User: Which surface does this nanobody cover on its target, a stress-response A/B barrel domain-containing protein from Aquimarina?

Target: MIKGKLIHTVFFWLNNPDNDKERKTFEQGVSRLLNECEHITSSHLGTPAKTTKRPVIDTSYTYCIVVTFESIKEHDLYQEDPIHLKFIEENKNLWKKVQIYDSSSL

Starting binder: EVQLVESGGGVVQPGGSLRLSCAASGFTYEMLVDYWYRQAAGIERELIAAISSSGIIYYVDSVKGRFTISRDNSENTMYLQMNSLRAEDTGLYYCARIYYDPSFPDFYQGIERSWGQGTLVTVSS

Predicted starting complex, target first:
């Protein structure tokens, strides 16, 4: 079972996904964010997996970040956390698109 | 024109106290977070404290228990009370503000930052 009752899934498309320096900068920024924010139950940072290709699988994104929370309260504290907003401001020029899906456990 | 102006820096002895102020003016967009950074000679700026518009506070470990960040919303001014100062606290102290430009669809694209010019704090015997 995934820990946490709210799952915050974020897909990033970088402007230059083949640029190693920019990828390192992004990965370091996310690592600091996930380590320093207090209200996170669990987290994941990944890239498109090499599963069998199918039309329903979208591998166009550069990174997938999943953050889970015990409730909407913890999610809202994370969203307003100065560390989270600093991460966004410092790195926003690295990405061209962000897509978010928030889901609650049944 | 948006401005952040720091004041309150000076020379103090170890163990002393200073109170820094950061006065904000000209901002028409919603403030999200105000930050204090410091920069010692030859070192990158280090985030030391922050306060969000909803009152969420961050401190770096080296200042916890000695520094207190606060805001006076009616004066649009942020403060940093610095107690038990040490030689390693010497540096330029900058405030910064992150705010949201609502012409963008969300914070991931519309967050902007402004910096103050800095105020010098020197802790020496």
């Amino acid at each position: 079972m995934i820990k946490g009752k709210l799952i915050h899934t974020v897909f990033f498309w970088l402007n230059n996904p083949d640029n190693d320096k920019e990828r390192k900068t992004f990965e370091q920024g996310v690592s600091r964010l996930l380590n320093e924010c207090e209200h996170i139950t669990s987290s994941h940072l990944g890239t498109p997996a090499k599963t069998t290709k199918r039309p329903v699988i979208d591998t166009s994104y550069t990174y997938c970040i999943v953050v889970t929370f015990e409730s909407i309260k913890e999610h809202d504290l994370y969203q307003e956390d100065p560390i989270h907003l600093k991460f966004i401001e410092e790195n926003k020029n690295l990405w061209k698109k962000v897509q978010i899906y928030d889901s609650s456990s049944l | 024109e948006v401005q952040l102006v720091e004041s309150g820096g000076g020379v103090v002895q170890p163990g002393g106290s200073l109170r820094l102020s950061c006065a904000a003016s000209g901002f028409t967009y919603e403030m999200l977070v105000d930050y204090w950074y410091r920069q010692a000679a030859g070192i990158e700026r280090e985030l030391i404290a922050a306060i969000s518009s909803s009152g969420i506070i961050y401190y770096v470990d080296s200042v916890k228990g000695r520094f207190t960040i606060s805001r006076d919303n009616s004066e649009n001014t942020m403060y940093l009370q610095m107690n038990s100062l040490r030689a390693e606290d010497t540096g330029l102290y900058y405030c910064a503000r992150i705010y949201y430009d609502p012409s963008f669809p969300d914070f991931y694209q519309g967050i902007e930052r402004s910096w103050g010019q800095g105020t010098l704090v020197t802790v020496s015997s």

Expert: It covers a mostly helical stretch of mixed nonpolar and charged residues, plus a neighboring loop and strand. All structures and outcomes here are computed predictions, unverified by measurement. Numbering runs sequentially along each chain, with no antibody scheme.

User: Does I98->Q + Y108->F weaken or strengthen binding?

Expert: It weakens predicted binding, so the start remains the baseline. In CDR3, binder residue 98 trades packing on target E89 for packing and a backbone hydrogen bond at L85. Binder F108 keeps target I88 and V98, loses F12, W95 and I100, and shifts its backbone bond from W95 to K92. CDR1 also loses contacts. Neither edit can be blamed alone.

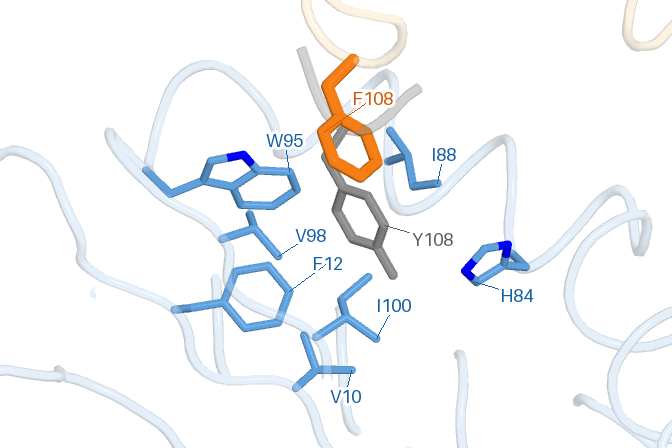
Y108->F near target I88, W95 and V98, with the old side chain gray, the new orange and target residues blue. Here and below, any dashes link polar atoms that lie close in one sampled model; the text follows the consensus of the predictions, so the two can differ.

User: Is Y35->D + I56->G a gain-of-affinity pair?

Expert: No, predicted affinity drops sharply. Binder Y35 in CDR1 lies against target P82 and K86 and hydrogen-bonds to their backbone, while binder I56 in CDR2 covers target L77, E80 and P82. Neither replacement holds a lasting contact, probably because both are too short.

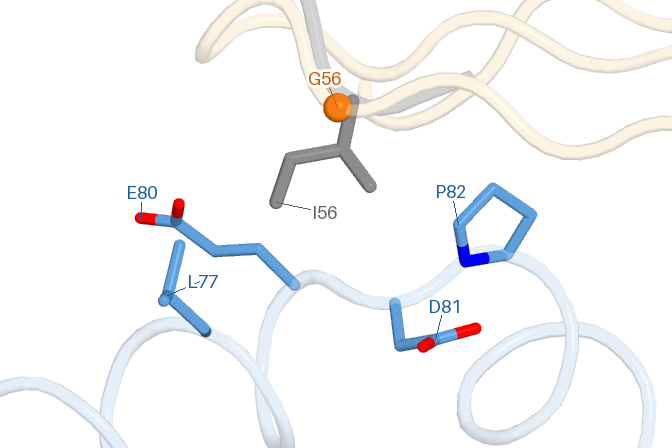
I56->G beside target L77, E80 and P82.

User: Would Y35->W + S52->V help or hurt the interaction?

Expert: Hurt, badly, in the model. Binder W35 keeps its packing on target K86 but loses P82 and both hydrogen bonds. In CDR2, V52 settles against target P82, which serine only grazes, yet binder V33 and I56 lose that proline. Added bulk may crowd this patch.

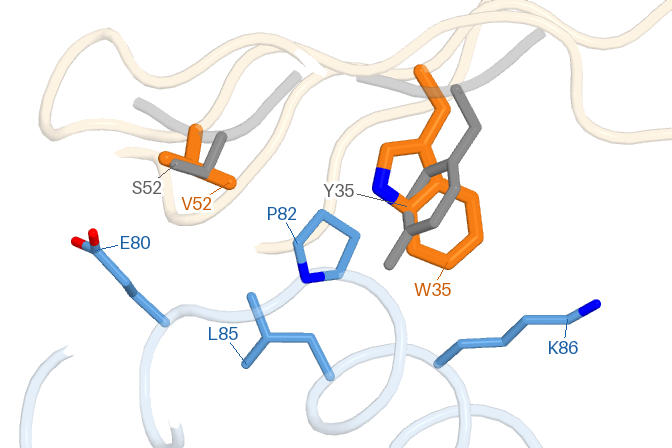
Y35->W + S52->V around target P82, L85 and K86.

User: Quick question: does S54->Y + F107->Y make it bind better?

Expert: No, it is predicted to bind worse. Binder residue 54 in CDR2 swaps its hydrogen bond to target E80 for packing. Binder residue 107 in CDR3 stays marginal, but its neighbor Y108 loses target F12, I100 and the backbone bond to W95.

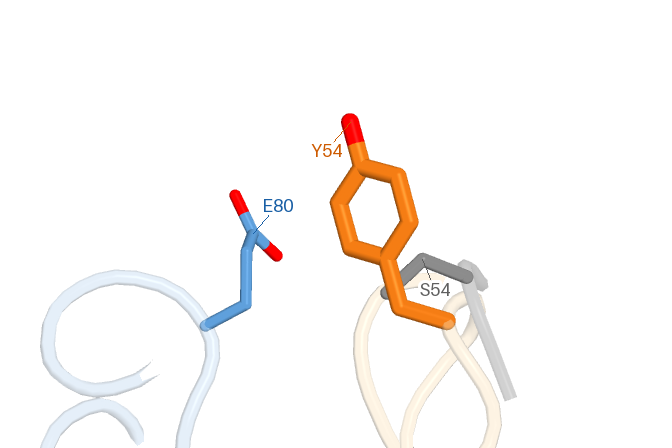
S54->Y next to target E80.

User: Should I prioritize E112->Q + R113->I?

Expert: Yes, predicted binding rises, and this candidate becomes the baseline. These CDR3 edits remove salt bridges to target K92 and E89 respectively, though binder I113 still rests on E89. Binder I98 gains target L85, and binder Q109 gains a backbone bond to target K92. Those gains may outweigh both the lost bridges and binder Y108's loss of target F12, I100 and its bond to W95.

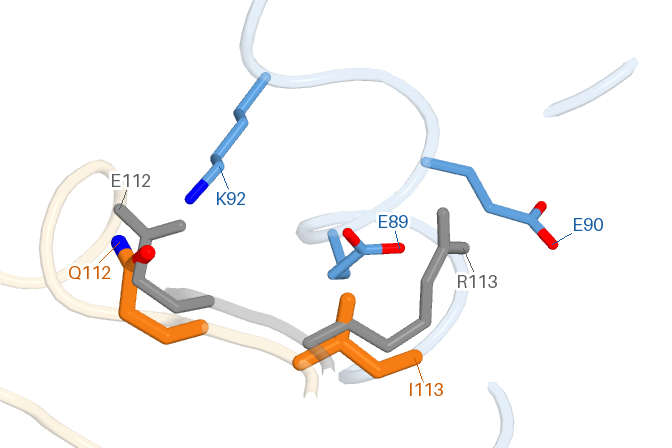
E112->Q + R113->I facing target E89, E90 and K92.

User: With I98->W + Q109->Y, is binding tightened or loosened?

Expert: Greatly loosened, by the look of the prediction, which gives no reliable bound arrangement. In the baseline, binder I98 sits against target L85 and E89, and binder Q109 bonds to target K92. Tryptophan may be too bulky, but the edits cannot be separated.

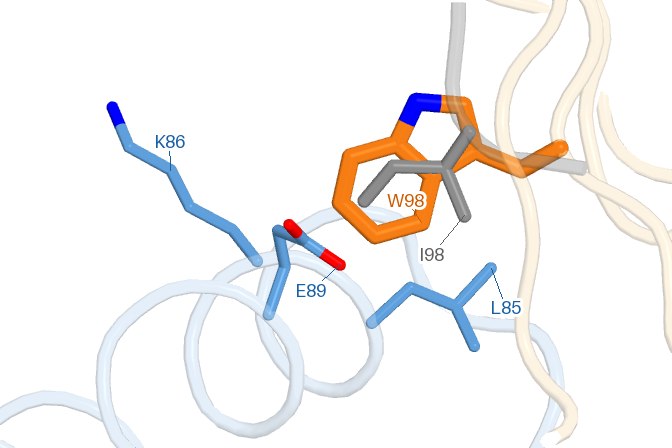
I98->W near target L85, K86 and E89.

User: Does S52->R + Q109->E weaken or strengthen binding?

Expert: It weakens predicted binding severely, leaving the binder's placement uncertain. Binder S52 only skims target E80 and P82, so arginine may lack room. Glutamate adds charge where binder Q109 makes its backbone bond to target K92. Either could be responsible.

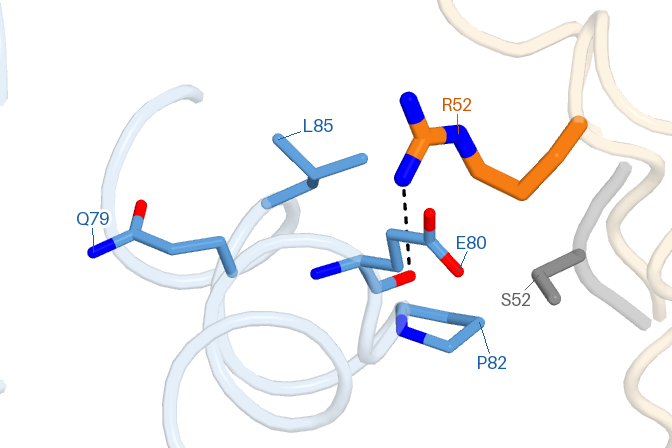
S52->R beside target E80, P82 and L85.

User: Is I111->D a gain-of-affinity edit?

Expert: No, expected affinity falls steeply, and no trustworthy complex emerges. Binder I111 in CDR3 lies on target I88 and E89, with a backbone bond to K92. Aspartate probably sacrifices nonpolar packing while bringing a negative charge close to E89.

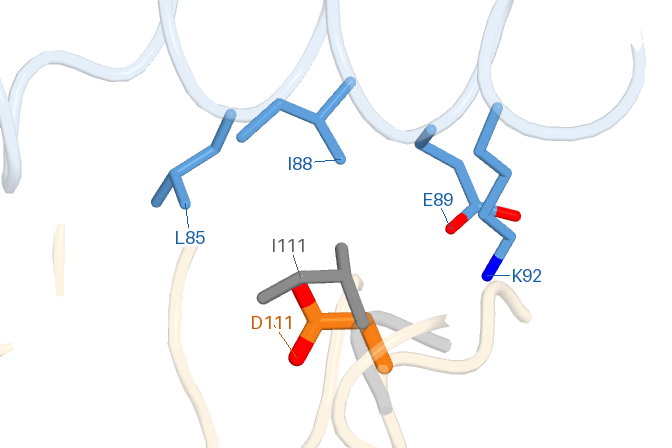
I111->D among target I88, E89 and K92.

User: Would V33->K help or hurt?

Expert: Hurt considerably, according to the model, which cannot place this candidate with confidence. Binder V33 in CDR1 nestles against target P82 and L85, a nonpolar spot likely unsuited to a long, charged lysine.

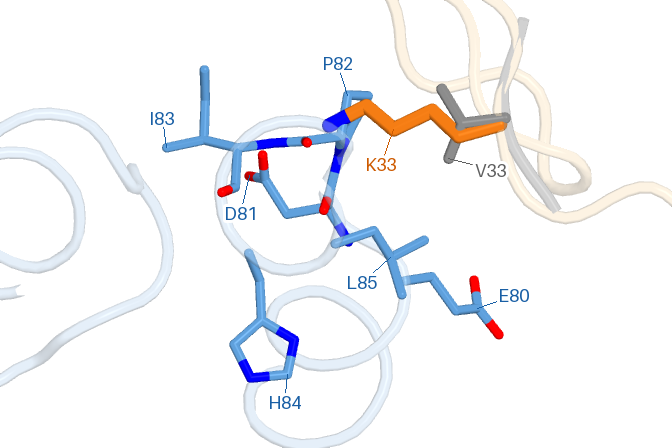
V33->K, overlaid on the baseline's pose, near target P82 and L85.

User: Does L32->V + Y58->T make it bind better?

Expert: No, computed binding is much worse. Binder V32 in CDR1 still reaches target L85. In CDR2, T58 loses tyrosine's packing on target I83 and merely brushes D81 and P82, while framework Y37 loses target K86. The missing ring is a plausible cause, though untested alone.

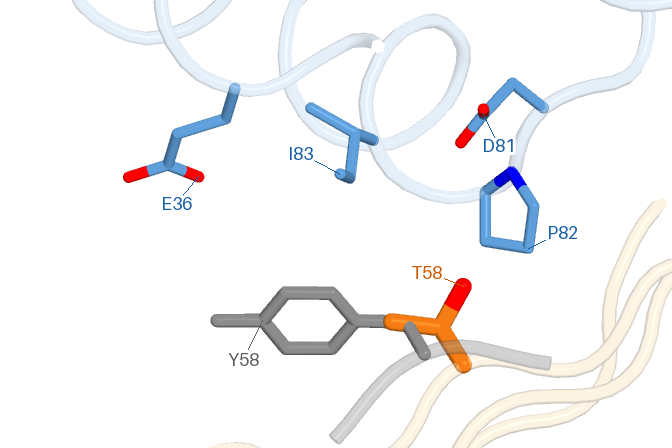
Y58->T beside target D81, P82 and I83.

User: Should I prioritize Y108->F by itself?

Expert: Yes, predicted binding improves, and the edit joins the baseline. Both rings touch target I88, W95 and V98, so the contacts don't explain the gain, though shedding a hydroxyl may suit this nonpolar patch. The result casts suspicion on I98->Q in the first candidate, although the backgrounds differ.

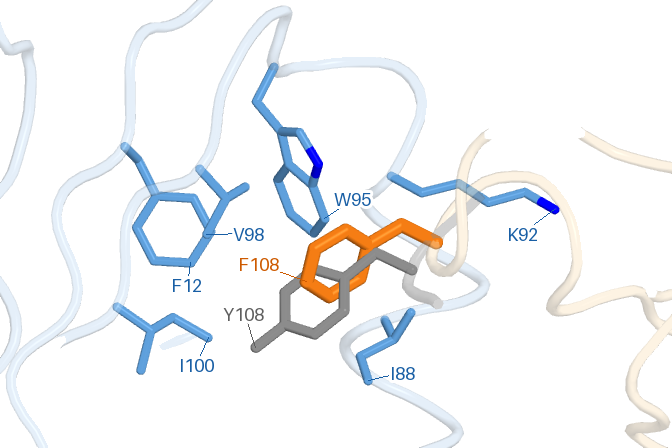
Y108->F against target I88, W95 and V98.

User: With V33->A + I111->Y, is binding tightened or loosened?

Expert: Tightened, in the model, and both edits carry forward. Binder A33 keeps target P82 but releases L85. Binder Y111 picks up target L85 in place of E89, retaining I88 and the backbone bond to K92. The ring may cover surface that alanine vacates. The gain comes despite binder F108 losing target I88, and binder Y35 and Q109 losing their bonds to target K86 and K92 respectively.

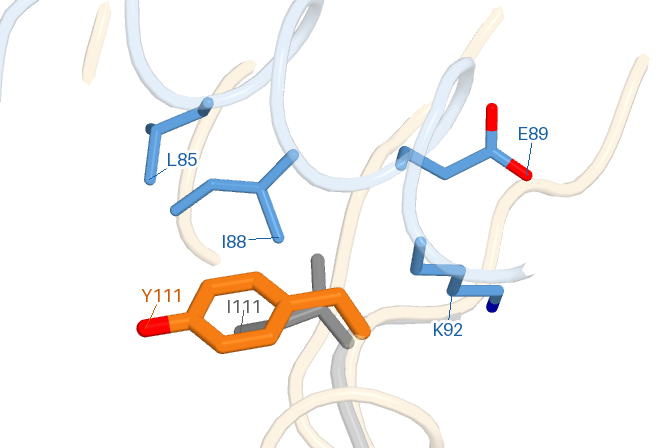
I111->Y among target L85, I88, E89 and K92.

User: Does A33->I + S54->N weaken or strengthen binding?

Expert: It weakens modelled binding greatly, with no dependable pose. Isoleucine may overfill the space where binder A33 meets target P82, and asparagine may disturb binder S54's hydrogen bond to target E80.

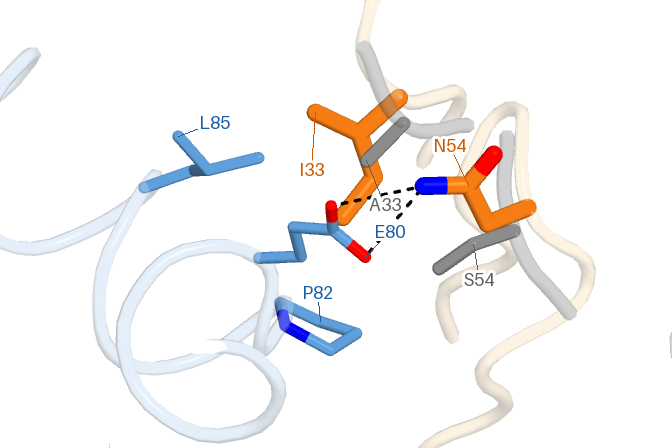
A33->I + S54->N near target E80, P82 and L85.

User: Is A33->F a gain-of-affinity edit?

Expert: No, predicted affinity is far lower, and the binding geometry is unresolved. This single edit suggests that the space by target P82, which accepts alanine or valine, is too tight for a ring.

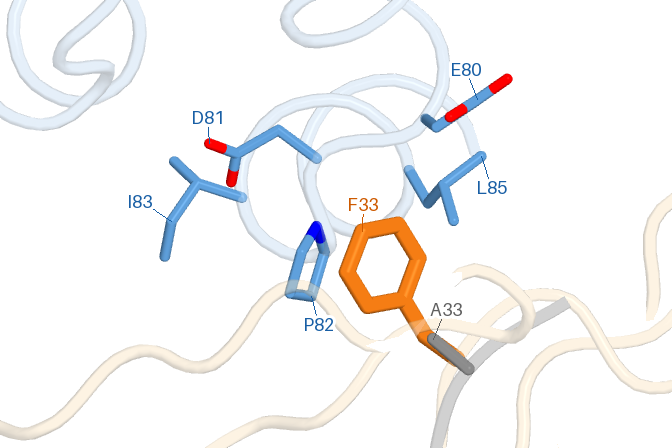
A33->F, overlaid on the baseline's pose, beside target P82 and L85.

User: Would F108->I help or hurt?

Expert: Hurt, by a wide predicted margin. Binder residue 108 leaves target W95 and V98 and touches K92 instead. Being nonpolar seems insufficient here, since this patch probably needs an aromatic ring's reach and flat face.

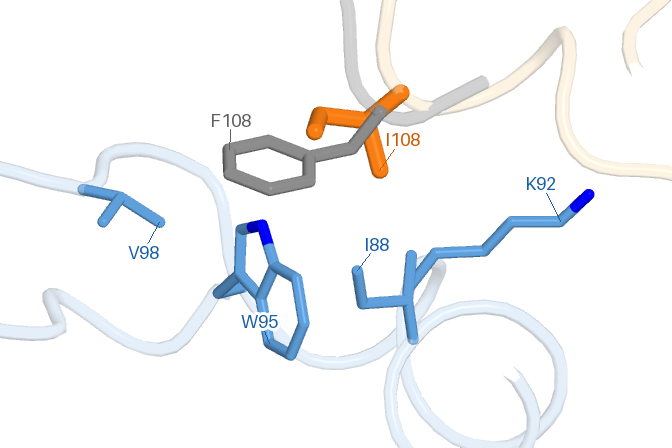
F108->I near target K92, W95 and V98.

User: Does F108->Y + Y111->L make it bind better?

Expert: No, it is expected to bind worse. Binder residue 108 regains target I88, and binder L111 keeps tyrosine's contacts. Binder Q109 recovers its backbone bond to target K92 but loses packing there and a hydrogen bond to N93. The decline fits the earlier preference for F108, leaving leucine's share unclear.

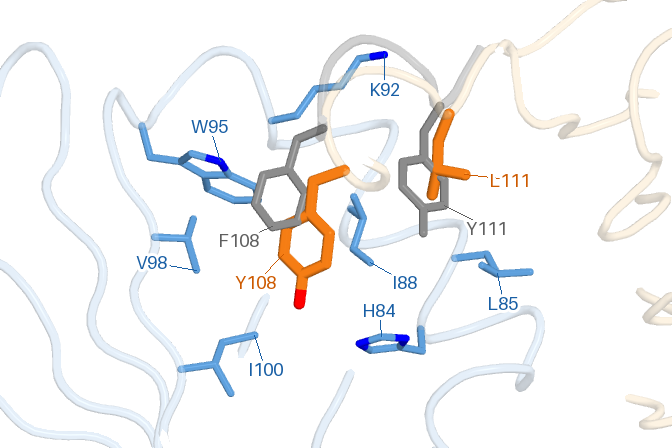
F108->Y + Y111->L around target L85, I88, W95 and V98.

User: Should I prioritize Y111->I + Q112->P?

Expert: No, predicted binding falls a long way. Binder I111 keeps tyrosine's contacts and adds target E89, while binder P112 loses glutamine's faint touch on target E89 and K92. Binder F107 and F108 gain contacts, but L32 loses target L85, and binder Q109 loses target K92 and N93. Since earlier baselines tolerate I111, proline may be distorting CDR3, though no candidate isolates it.

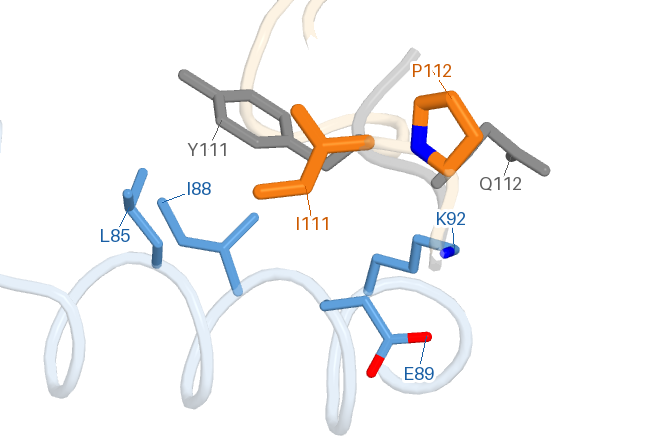
Y111->I + Q112->P beside target L85, I88, E89 and K92.

User: Which candidate comes out best overall?

Expert: The one carrying V33->A + Y108->F + I111->Y + E112->Q + R113->I. It is predicted to bind far better than the start, with a confidently modelled interface.

Its sequence: EVQLVESGGGVVQPGGSLRLSCAASGFTYEMLADYWYRQAAGIERELIAAISSSGIIYYVDSVKGRFTISRDNSENTMYLQMNSLRAEDTGLYYCARIYYDPSFPDFFQGYQISWGQGTLVTVSS

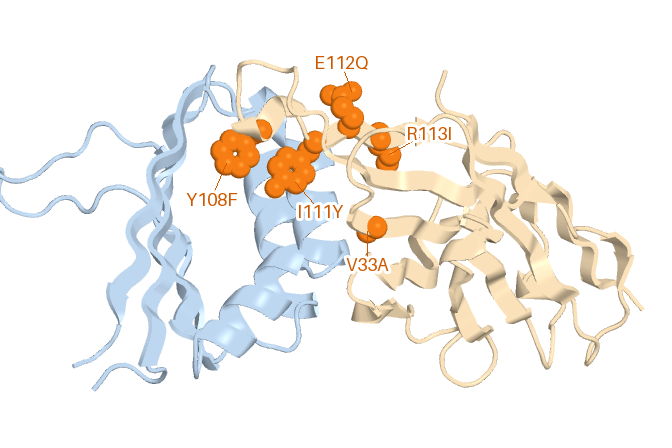
The whole final complex, with the target pale blue, the binder pale orange and side chains that differ from the start as orange spheres.

User: What does this target want from a binder?

Expert: The predictions favor close, largely nonpolar packing along the target's helical face. Around target P82, that means a small side chain at binder position 33, hydrogen-bonding Y35 and branched I56. Nearby, binder S54 bonds to target E80, binder Y58 covers target I83, and framework Y37 and L47 meet target K86.

In CDR3, they favor I98 against target L85 and E89, phenylalanine at 108 against target W95 and V98, and a large, uncharged side chain at 111 against target L85 and I88, best seen as tyrosine paired with binder A33. Salt bridges from binder positions 112 and 113 appear dispensable.

Single edits argue for avoiding lysine or phenylalanine at binder position 33, loss of the ring at 108 and negative charge at 111. Paired edits warn, less decisively, against bulk at 52, proline at 112, and the replacements tried at 35, 54, 56, 58, 98 and 109.